CecR is a helix-turn-helix transcriptional regulator from Pseudomonadota, and the sequence used here may be just one domain of it. The site of interest consists of helical surfaces and the short loops next to them, and the binder is a helical minibinder of 73 residues. Every structure and outcome below is computed, as none of these binders has been made or tested.

Target sequence: MHDQDTLNARSRETRDRLIRAGLALFSRHGLDGVRTRQLVDEAGVNQSAIPYHFGGKDGVYAAVLEQVAAHITERLGLPRPAATSPDSARAALQLLMQDFVSALLDSEASAASSLLLAREQLQPTEQFDALYGQLFQPLHETIANLVADIRGQTHGDRDAILRAHAILGQALAFAVAREALLRRLGVQSLSPKDIQNIVQMVGNMAISACS

Starting binder: MTVDELIDYFKNNPEALKEFIEQYYIDEDLALEYMKTNFGVDKEFFNQFSDELFDDYGDEFFDFLYDELFRRR

In silico complex, binder last:
């Protein structure tokens, strides 16, 4: 009885440590570039933890992606209620894109999450379908529906989908294509003021893309 | 019996491997006692065996073991 409660708590902590280690390692090296020994050493857990909880590194990788997707969808409040007017759709789109780009830039964990998601889009693994359903589809669809509401289009309109993709691209450029930007600014990292300006800029550009 | 022979045994006996992993996860001393009782090995042999098992086993087999034996239900 007492041992069961302690084992359950240890089990949850061990899974969390492995997921955190996986986020750090998989974002830097990709799935194929990480060995199970590296994961257990980084997490500070015993050798059996990966087979016991996850089967192997593919299971750890799937759990990392699920947690990243869940965190982003929670932070963005996805799914969102439908807009009731073009003006409310504009406000909702602006806020959503400001929240999204903030979520990509506001911590080292956010940067690792962004890089991991980018890796999946460039070189999809077998985990892509789950990631798509949990995050990419609902996010993209929410943006496209807001675009359609603003423009007076039906949901699912091809033009709204293409515009949503461009809107996402504007935000993602700051998270994924950062090295060139830092060199052009002459800095080693974005300041809090830079991030605040980017957040406002991305929100404004999302609205402009609906014209 | 050698470490490699015991590794081959566990590769061919997934229910025994599952039991070893479960004991090891709970407490390494439980896994040691399991090995002493069932295979007559000492602690030095146990340490060498567990290091080789976890270093040498392919992730695909552990994924299969997890799906078939641990995740039931």
């Amino acid at each position: 009885m007492h041992d069961q409660d302690t084992l359950n708590a240890r089990s949850r902590e061990t899974r969390d440590r492995l997921i955190r280690a996986g986020l750090a390692l998989f974002s830097r090296h990709g799935l194929d570039g990480v060995r199970t020994r590296q994961l257990v050493d980084e997490a500070g857990v015993n050798q059996s933890a990966i087979p016991y909880h996850f089967g192997g590194k593919d299971g750890v990788y799937a759990a990392v992606l699920e947690q990243v997707a869940a965190h982003i969808t929670e932070r963005l409040g996805l799914p969102r209620p439908a807009a009731t007017s073009p003006d409310s759709a504009r406000a909702a789109l602006q806020l959503l894109m400001q929240d999204f780009v903030s979520a990509l830039l506001d911590s080292e964990a956010s940067a690792a999450s962004s890089l991991l998601l980018a890796r999946e889009q460039l070189q999809p693994t077998e985990q892509f379908d789950a990631l798509y359903g949990q995050l990419f589809q609902p996010l993209h669809e929410t943006i496209a529906n807001l675009v359609a509401d603003i423009r007076g289009q039906t949901h699912g309109d091809r033009d709204a989908i293409l515009r949503a993709h461009a809107i996402l691209g504007q935000a993602l450029a700051f998270a994924v294509a950062r090295e060139a930007l830092l060199r052009r600014l002459g800095v080693q990292s974005l300041s809090p003021k830079d991030i605040q300006n980017i957040v406002q800029m991305v929100g404004n550009m999302a609205i402009s893309a609906c014209s | 019996m050698t470490v490699d022979e015991l590794i081959d045994y566990f590769k061919n006996n997934p229910e025994a491997l599952k039991e070893f992993i479960e004991q090891y996860y709970i407490d390494e001393d439980l896994a040691l006692e399991y090995m002493k009782t069932n295979f007559g090995v000492d602690k030095e042999f146990f340490n060498q065996f567990s290091d080789e098992l976890f270093d040498d086993y392919g992730d695909e087999f552990f994924d299969f073991l997890y799906d078939e034996l641990f995740r039931r239900r």

On the target, the helix running from Gln47 to Phe54 presents small polar, aromatic and proline side chains, and leads into a loop at Gly55 and Gly56. Arg10, Arg35 and Arg37 add positive charge nearby. Each mutant is made from the running best, initially the starting binder, and is compared with it. Mutations always refer to the binder.

We begin with Lys18Ala, in the binder's second helix, where the lysine has no lasting contact with the target. Predicted binding is essentially unchanged. The alanine makes no contact either, and although a backbone hydrogen bond from binder Tyr25 to target Arg10 disappears, it seems to matter little. The starting binder remains the running best.

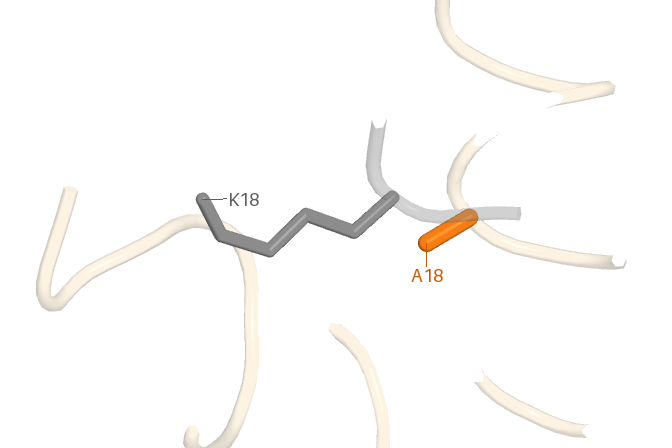
Lys18Ala, with no target residue near enough to draw; close-ups show the old side chain in gray, the new one in orange and target residues in blue. Here and below, any dashes link polar atoms that lie close in one sampled model; the text follows the consensus of the predictions, so the two can differ.

Phe70Lys replaces a ring in the fifth helix that rests against target Tyr52. This mutant is about as likely to bind as the running best, by the model, and is not kept. The lysine finds no stable partner. The lost contact is probably peripheral, since other binder residues also cover Tyr52.

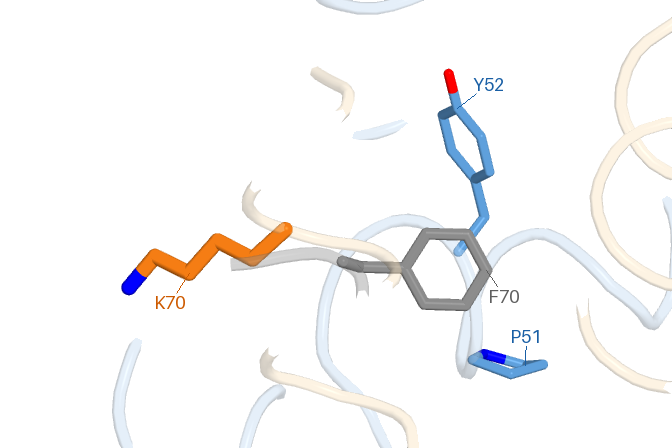
Phe70Lys beside target Pro51 and Tyr52.

Tyr24His changes a second-helix residue that lies against target Asn46 and Ser48 and hydrogen-bonds to Gln47. The mutation is predicted to strengthen binding, and the mutant becomes the running best. The histidine touches Ser48 and forms a hydrogen bond with it. A smaller ring with nitrogens able to donate or accept a hydrogen bond may suit this polar spot better than a long tyrosine.

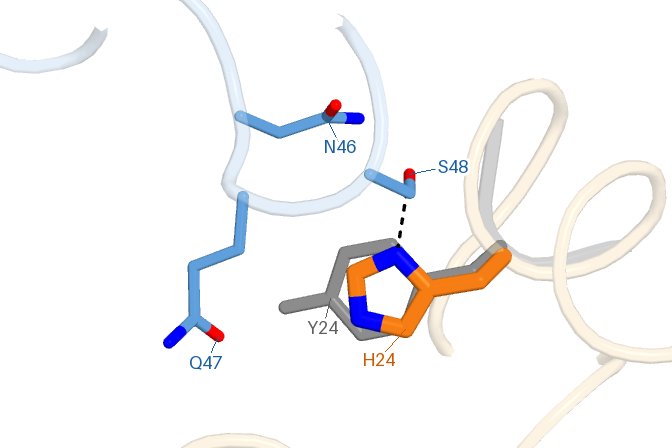
Tyr24His with target Asn46, Gln47 and Ser48.

Ile21Ala+Tyr25Leu alters two residues a turn apart on the same helix. Ile21 sits on target Pro51 and Tyr52. Tyr25 contacts target Ser48, Ala49, Tyr52 and His53, hydrogen-bonds to His53, and makes backbone hydrogen bonds with Asn46 and Ser48. The pair is predicted to weaken binding greatly and is discarded. The model can no longer place the binder with confidence, so there are no new contacts to read. Alanine offers less nonpolar surface and leucine lacks both ring and hydroxyl, but we cannot divide the blame between them.

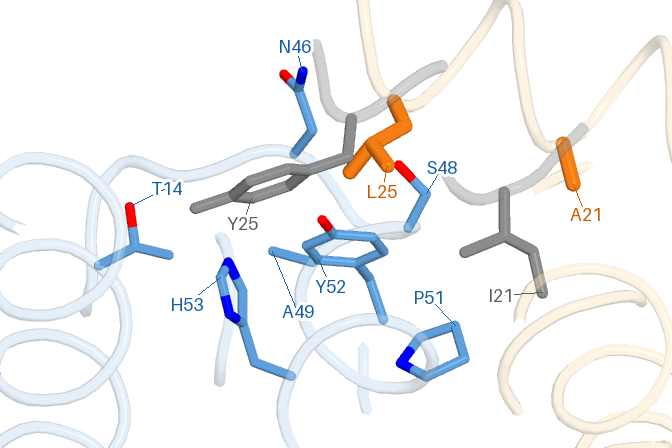
Ile21Ala+Tyr25Leu near target Ser48, Ala49, Pro51, Tyr52 and His53.

Tyr25Arg changes only that tyrosine, with its contacts from target Ser48 to His53 and its hydrogen bond to the histidine. By the model, this mutant is less likely to bind, and it is dropped. Again no reliable placement emerges. Arginine is long and can form hydrogen bonds, yet it is flexible and charged, while leucine was nonpolar but smaller. Both results fit the inference that this position wants a rigid aromatic ring, perhaps with its hydroxyl.

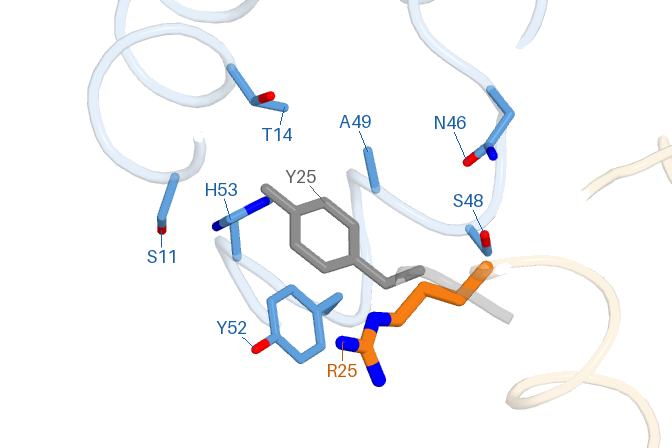
Tyr25Arg among target Ser11, Thr14, Ser48, Tyr52 and His53.

In Asp29Glu+Leu69Tyr, the aspartate of the third helix has no persistent target contact, and the leucine of the fifth only grazes target Pro51. Together the mutations are predicted to strengthen binding, and both pass into the running best. Neither new side chain holds a contact with the target. Elsewhere, binder Ile26 gains a backbone hydrogen bond to target Arg10, binder Glu28 meets target Asn46, and binder Tyr66 settles against target Tyr52 as binder Glu22 leaves it. A small adjustment in how the binder sits may be responsible, though neither mutation can be credited alone.

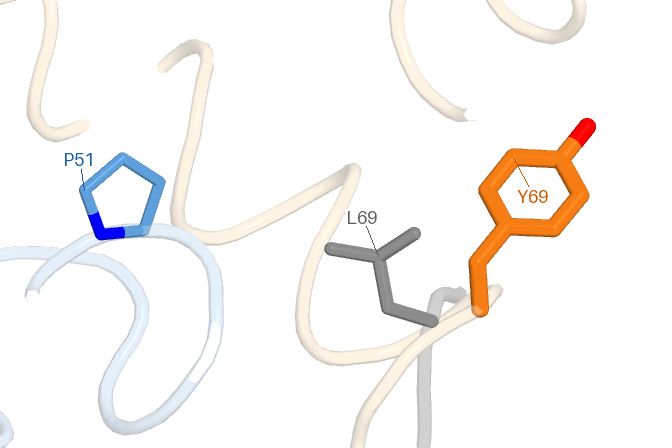
The Leu69Tyr mutation of this pair, with target Pro51.

Phe62Val concerns a fifth-helix ring that covers target Pro51 and Gly55. The model makes this mutant far less likely to bind, so the phenylalanine stays. Valine still touches Pro51 but does not reach Gly55. Binder Tyr66 also loses target Tyr52, and binder Asp63 comes close to the like-charged target Asp58. Proline and glycine offer surfaces on which a flat ring can lie, and valine is probably too short to span them. Its branching next to the backbone also suits a helix less well.

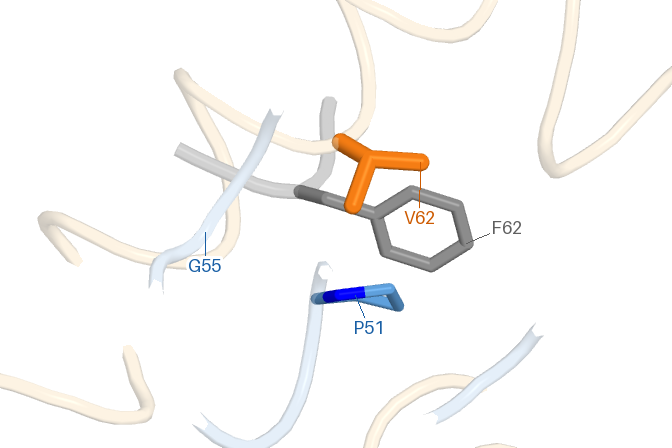
Phe62Val against target Pro51 and Gly55.

Gly58Asn adds a side chain in the loop between the binder's fourth and fifth helices, where the glycine has no regular contact with the target. This is predicted to strengthen binding greatly, giving a new running best. The asparagine has no regular contact either. Binder Tyr25 now reaches target Thr14, while binder Glu28 leaves target Asn46, but these shifts hardly explain so large a gain. Asparagine can adopt many of the turn conformations that glycine does while being less flexible, so it may steady the loop.

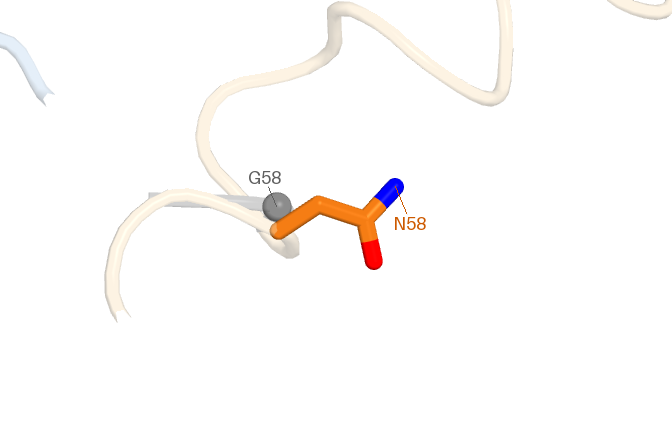
Gly58Asn, with no target residue close enough to be shown.

Tyr66Asn replaces a fifth-helix residue that lies across target Tyr52, His53, Phe54 and Gly55 and hydrogen-bonds to the backbone of His53. Binding is predicted to weaken sharply, and the mutant is set aside. Asparagine retains only the contact with Gly55. Binder Tyr25 loses its packing against target Thr14 and Ser48, and the salt bridge from binder Asp55 to target Arg35 breaks. Binder Glu22 returns to target Tyr52, and binder Asp63 again approaches target Asp58. The tyrosine probably anchors this side of the interface, with a reach and breadth that a short amide cannot supply.

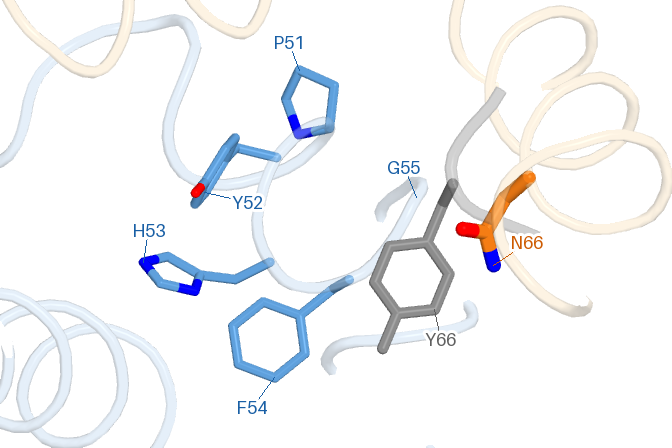
Tyr66Asn with the target stretch from Pro51 to Gly55.

Ser50Ala removes a hydroxyl in the fourth helix, from a residue that just brushes target Gln47. It is predicted to leave binding much as it was, and is not carried forward. Alanine brushes Gln47 in the same way, and binder Glu28 regains target Asn46. The hydroxyl appears to contribute little.

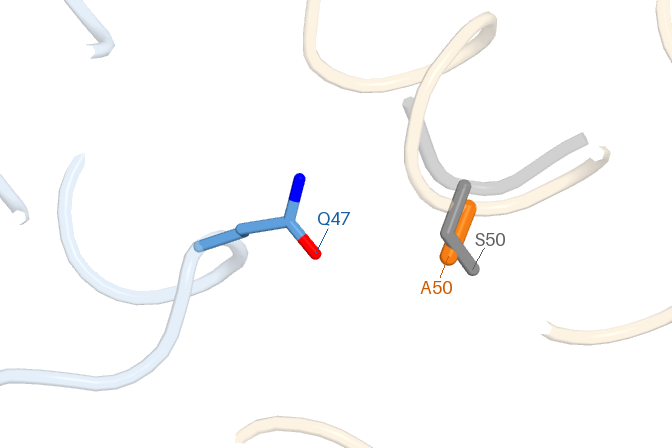
Ser50Ala next to target Gln47.

Tyr57Asp puts a negative charge in the loop after the fourth helix, in place of a ring with no sustained target contact. By the model, binding is neither more nor less likely, and the running best stands. The aspartate also stays clear of the target. Binder Phe54 loses a backbone hydrogen bond to target Thr36, and binder Asp55 its salt bridge to target Arg35, which suggests that neither interaction is essential.

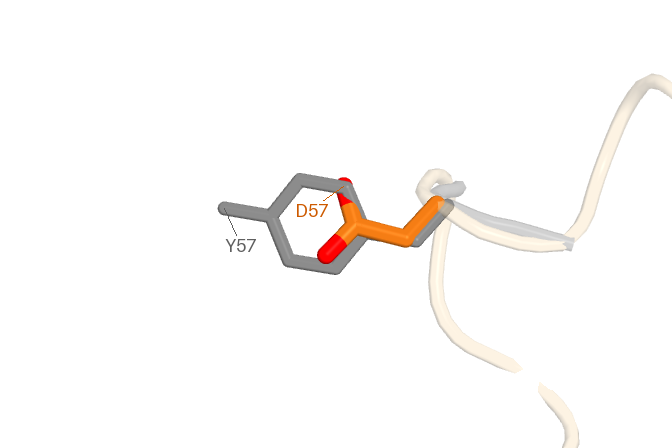
Tyr57Asp, with no target residue within drawing range.

Phe54Gln acts on the binder's fourth helix, where the ring nestles against target Gln47, Ser48 and Pro51 and the backbone hydrogen-bonds to target Thr36. The mutant is much less likely to bind, by the model, and is rejected. No dependable arrangement of the complex is found. Glutamine could still make the backbone bond, so the likely cause is the loss of the ring. A residue with polar neighbors can still need a nonpolar side chain.

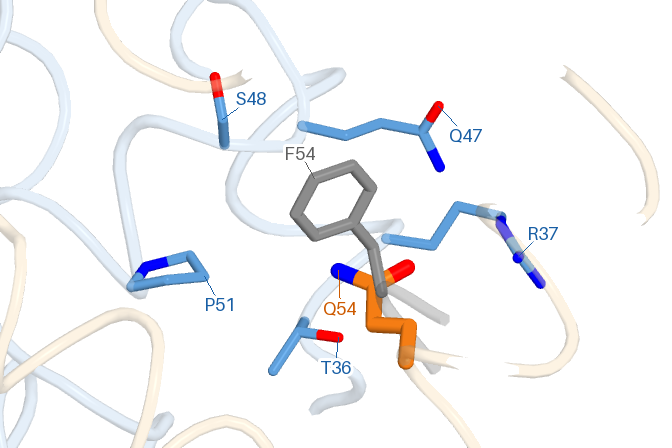
Phe54Gln, laid onto the earlier design's pose, with target Thr36, Arg37, Gln47, Ser48 and Pro51.

Phe54Asn+Arg73Lys changes the same ring, which meets target Gln47, Ser48 and Pro51, along with the binder's terminal arginine, which has no stable target contact. This pair is predicted to weaken binding severely and is not kept. The binder's position is again uncertain. Given the glutamine result, the small polar residue at position 54 is the likelier cause, although Arg73Lys is not examined alone.

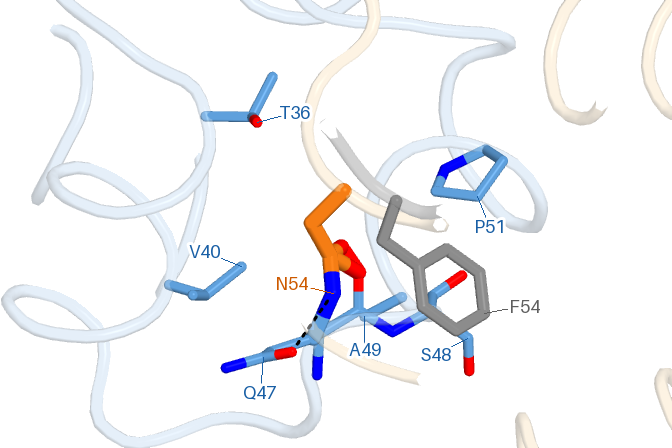
The Phe54Asn mutation of this pair, with target Thr36, Val40, Gln47, Ser48 and Pro51.

Arg72Met removes a charge from the binder's tail, where the arginine has no settled partner on the target. The predicted effect on binding is negligible, and the arginine is retained. Methionine finds no partner either. The backbone hydrogen bond from binder Phe54 to target Thr36 is lost once more without evident cost.

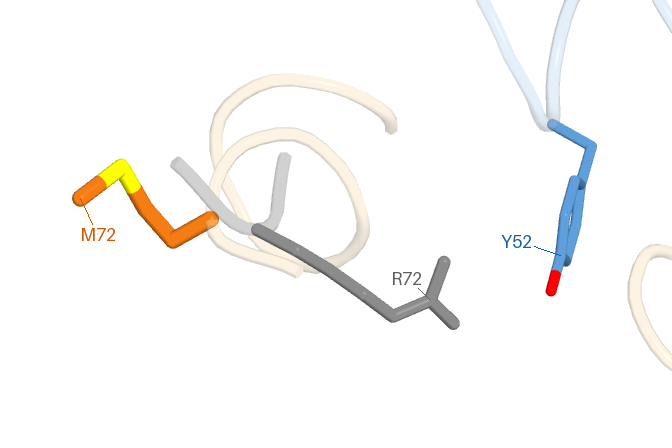
Arg72Met near target Tyr52.

Phe54Tyr+Asp56Met adds a hydroxyl to the ring facing target Gln47, Ser48 and Pro51, and replaces an aspartate in the following loop. That aspartate lies against target Arg35 and Thr36, forming a salt bridge with the arginine and hydrogen bonds with the threonine's side chain and backbone. The model finds this mutant far less likely to bind, and the running best is unchanged. It yields no trustworthy pose. The hydroxyl may not fit, and methionine cannot reproduce the aspartate's polar interactions. Either or both could explain the result.

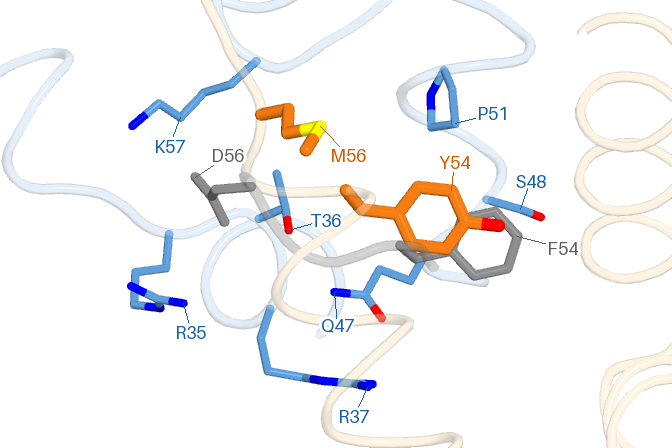
Phe54Tyr+Asp56Met with target Arg35, Thr36, Arg37, Gln47, Ser48 and Pro51.

The best design overall carries Tyr24His+Asp29Glu+Gly58Asn+Leu69Tyr. It is far more likely to bind than the starting binder, by the model, and its interface is predicted with confidence.

Final binder: MTVDELIDYFKNNPEALKEFIEQHYIDEELALEYMKTNFGVDKEFFNQFSDELFDDYNDEFFDFLYDEYFRRR

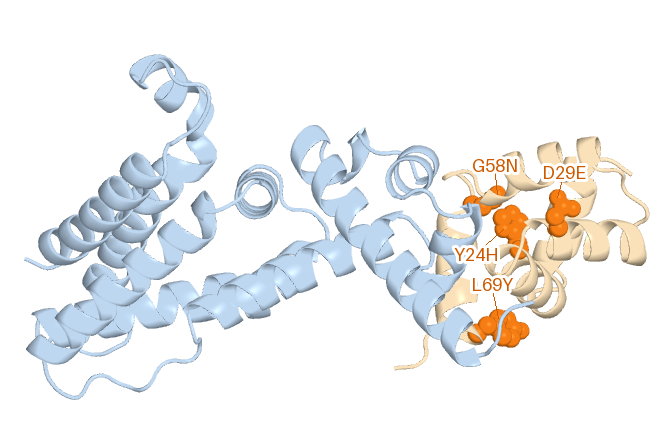
The final complex, with the target in pale blue, the binder in pale orange and the side chains that differ from the start as orange spheres.

For this target, the predictions favor a set of aromatic side chains around the helix from Gln47 to Phe54. On the binder, Tyr25 and Tyr66 pack against target Tyr52 and His53 and hydrogen-bond to the latter, while Phe54 and Phe62 both meet target Pro51. Binder Ile21 adds nonpolar contact there, though its separate value is unknown. At the polar edge, histidine is preferred to tyrosine at binder position 24, facing target Ser48. Binder Asp55 and Asp56 complement target Arg35, with Asp55 also reaching Arg37, but the need for these charges is not established by any single mutation.

Away from direct contact, the predictions favor asparagine over glycine at binder position 58, and Glu29 with Tyr69 as a pair. Positions 18, 50, 57, 70 and 72 tolerate the substitutions tried. The changes to avoid are those that trade the rings at 25, 54, 62 or 66 for smaller or non-aromatic side chains, and even tyrosine at 54 is suspect, at least when Asp56 is replaced with it.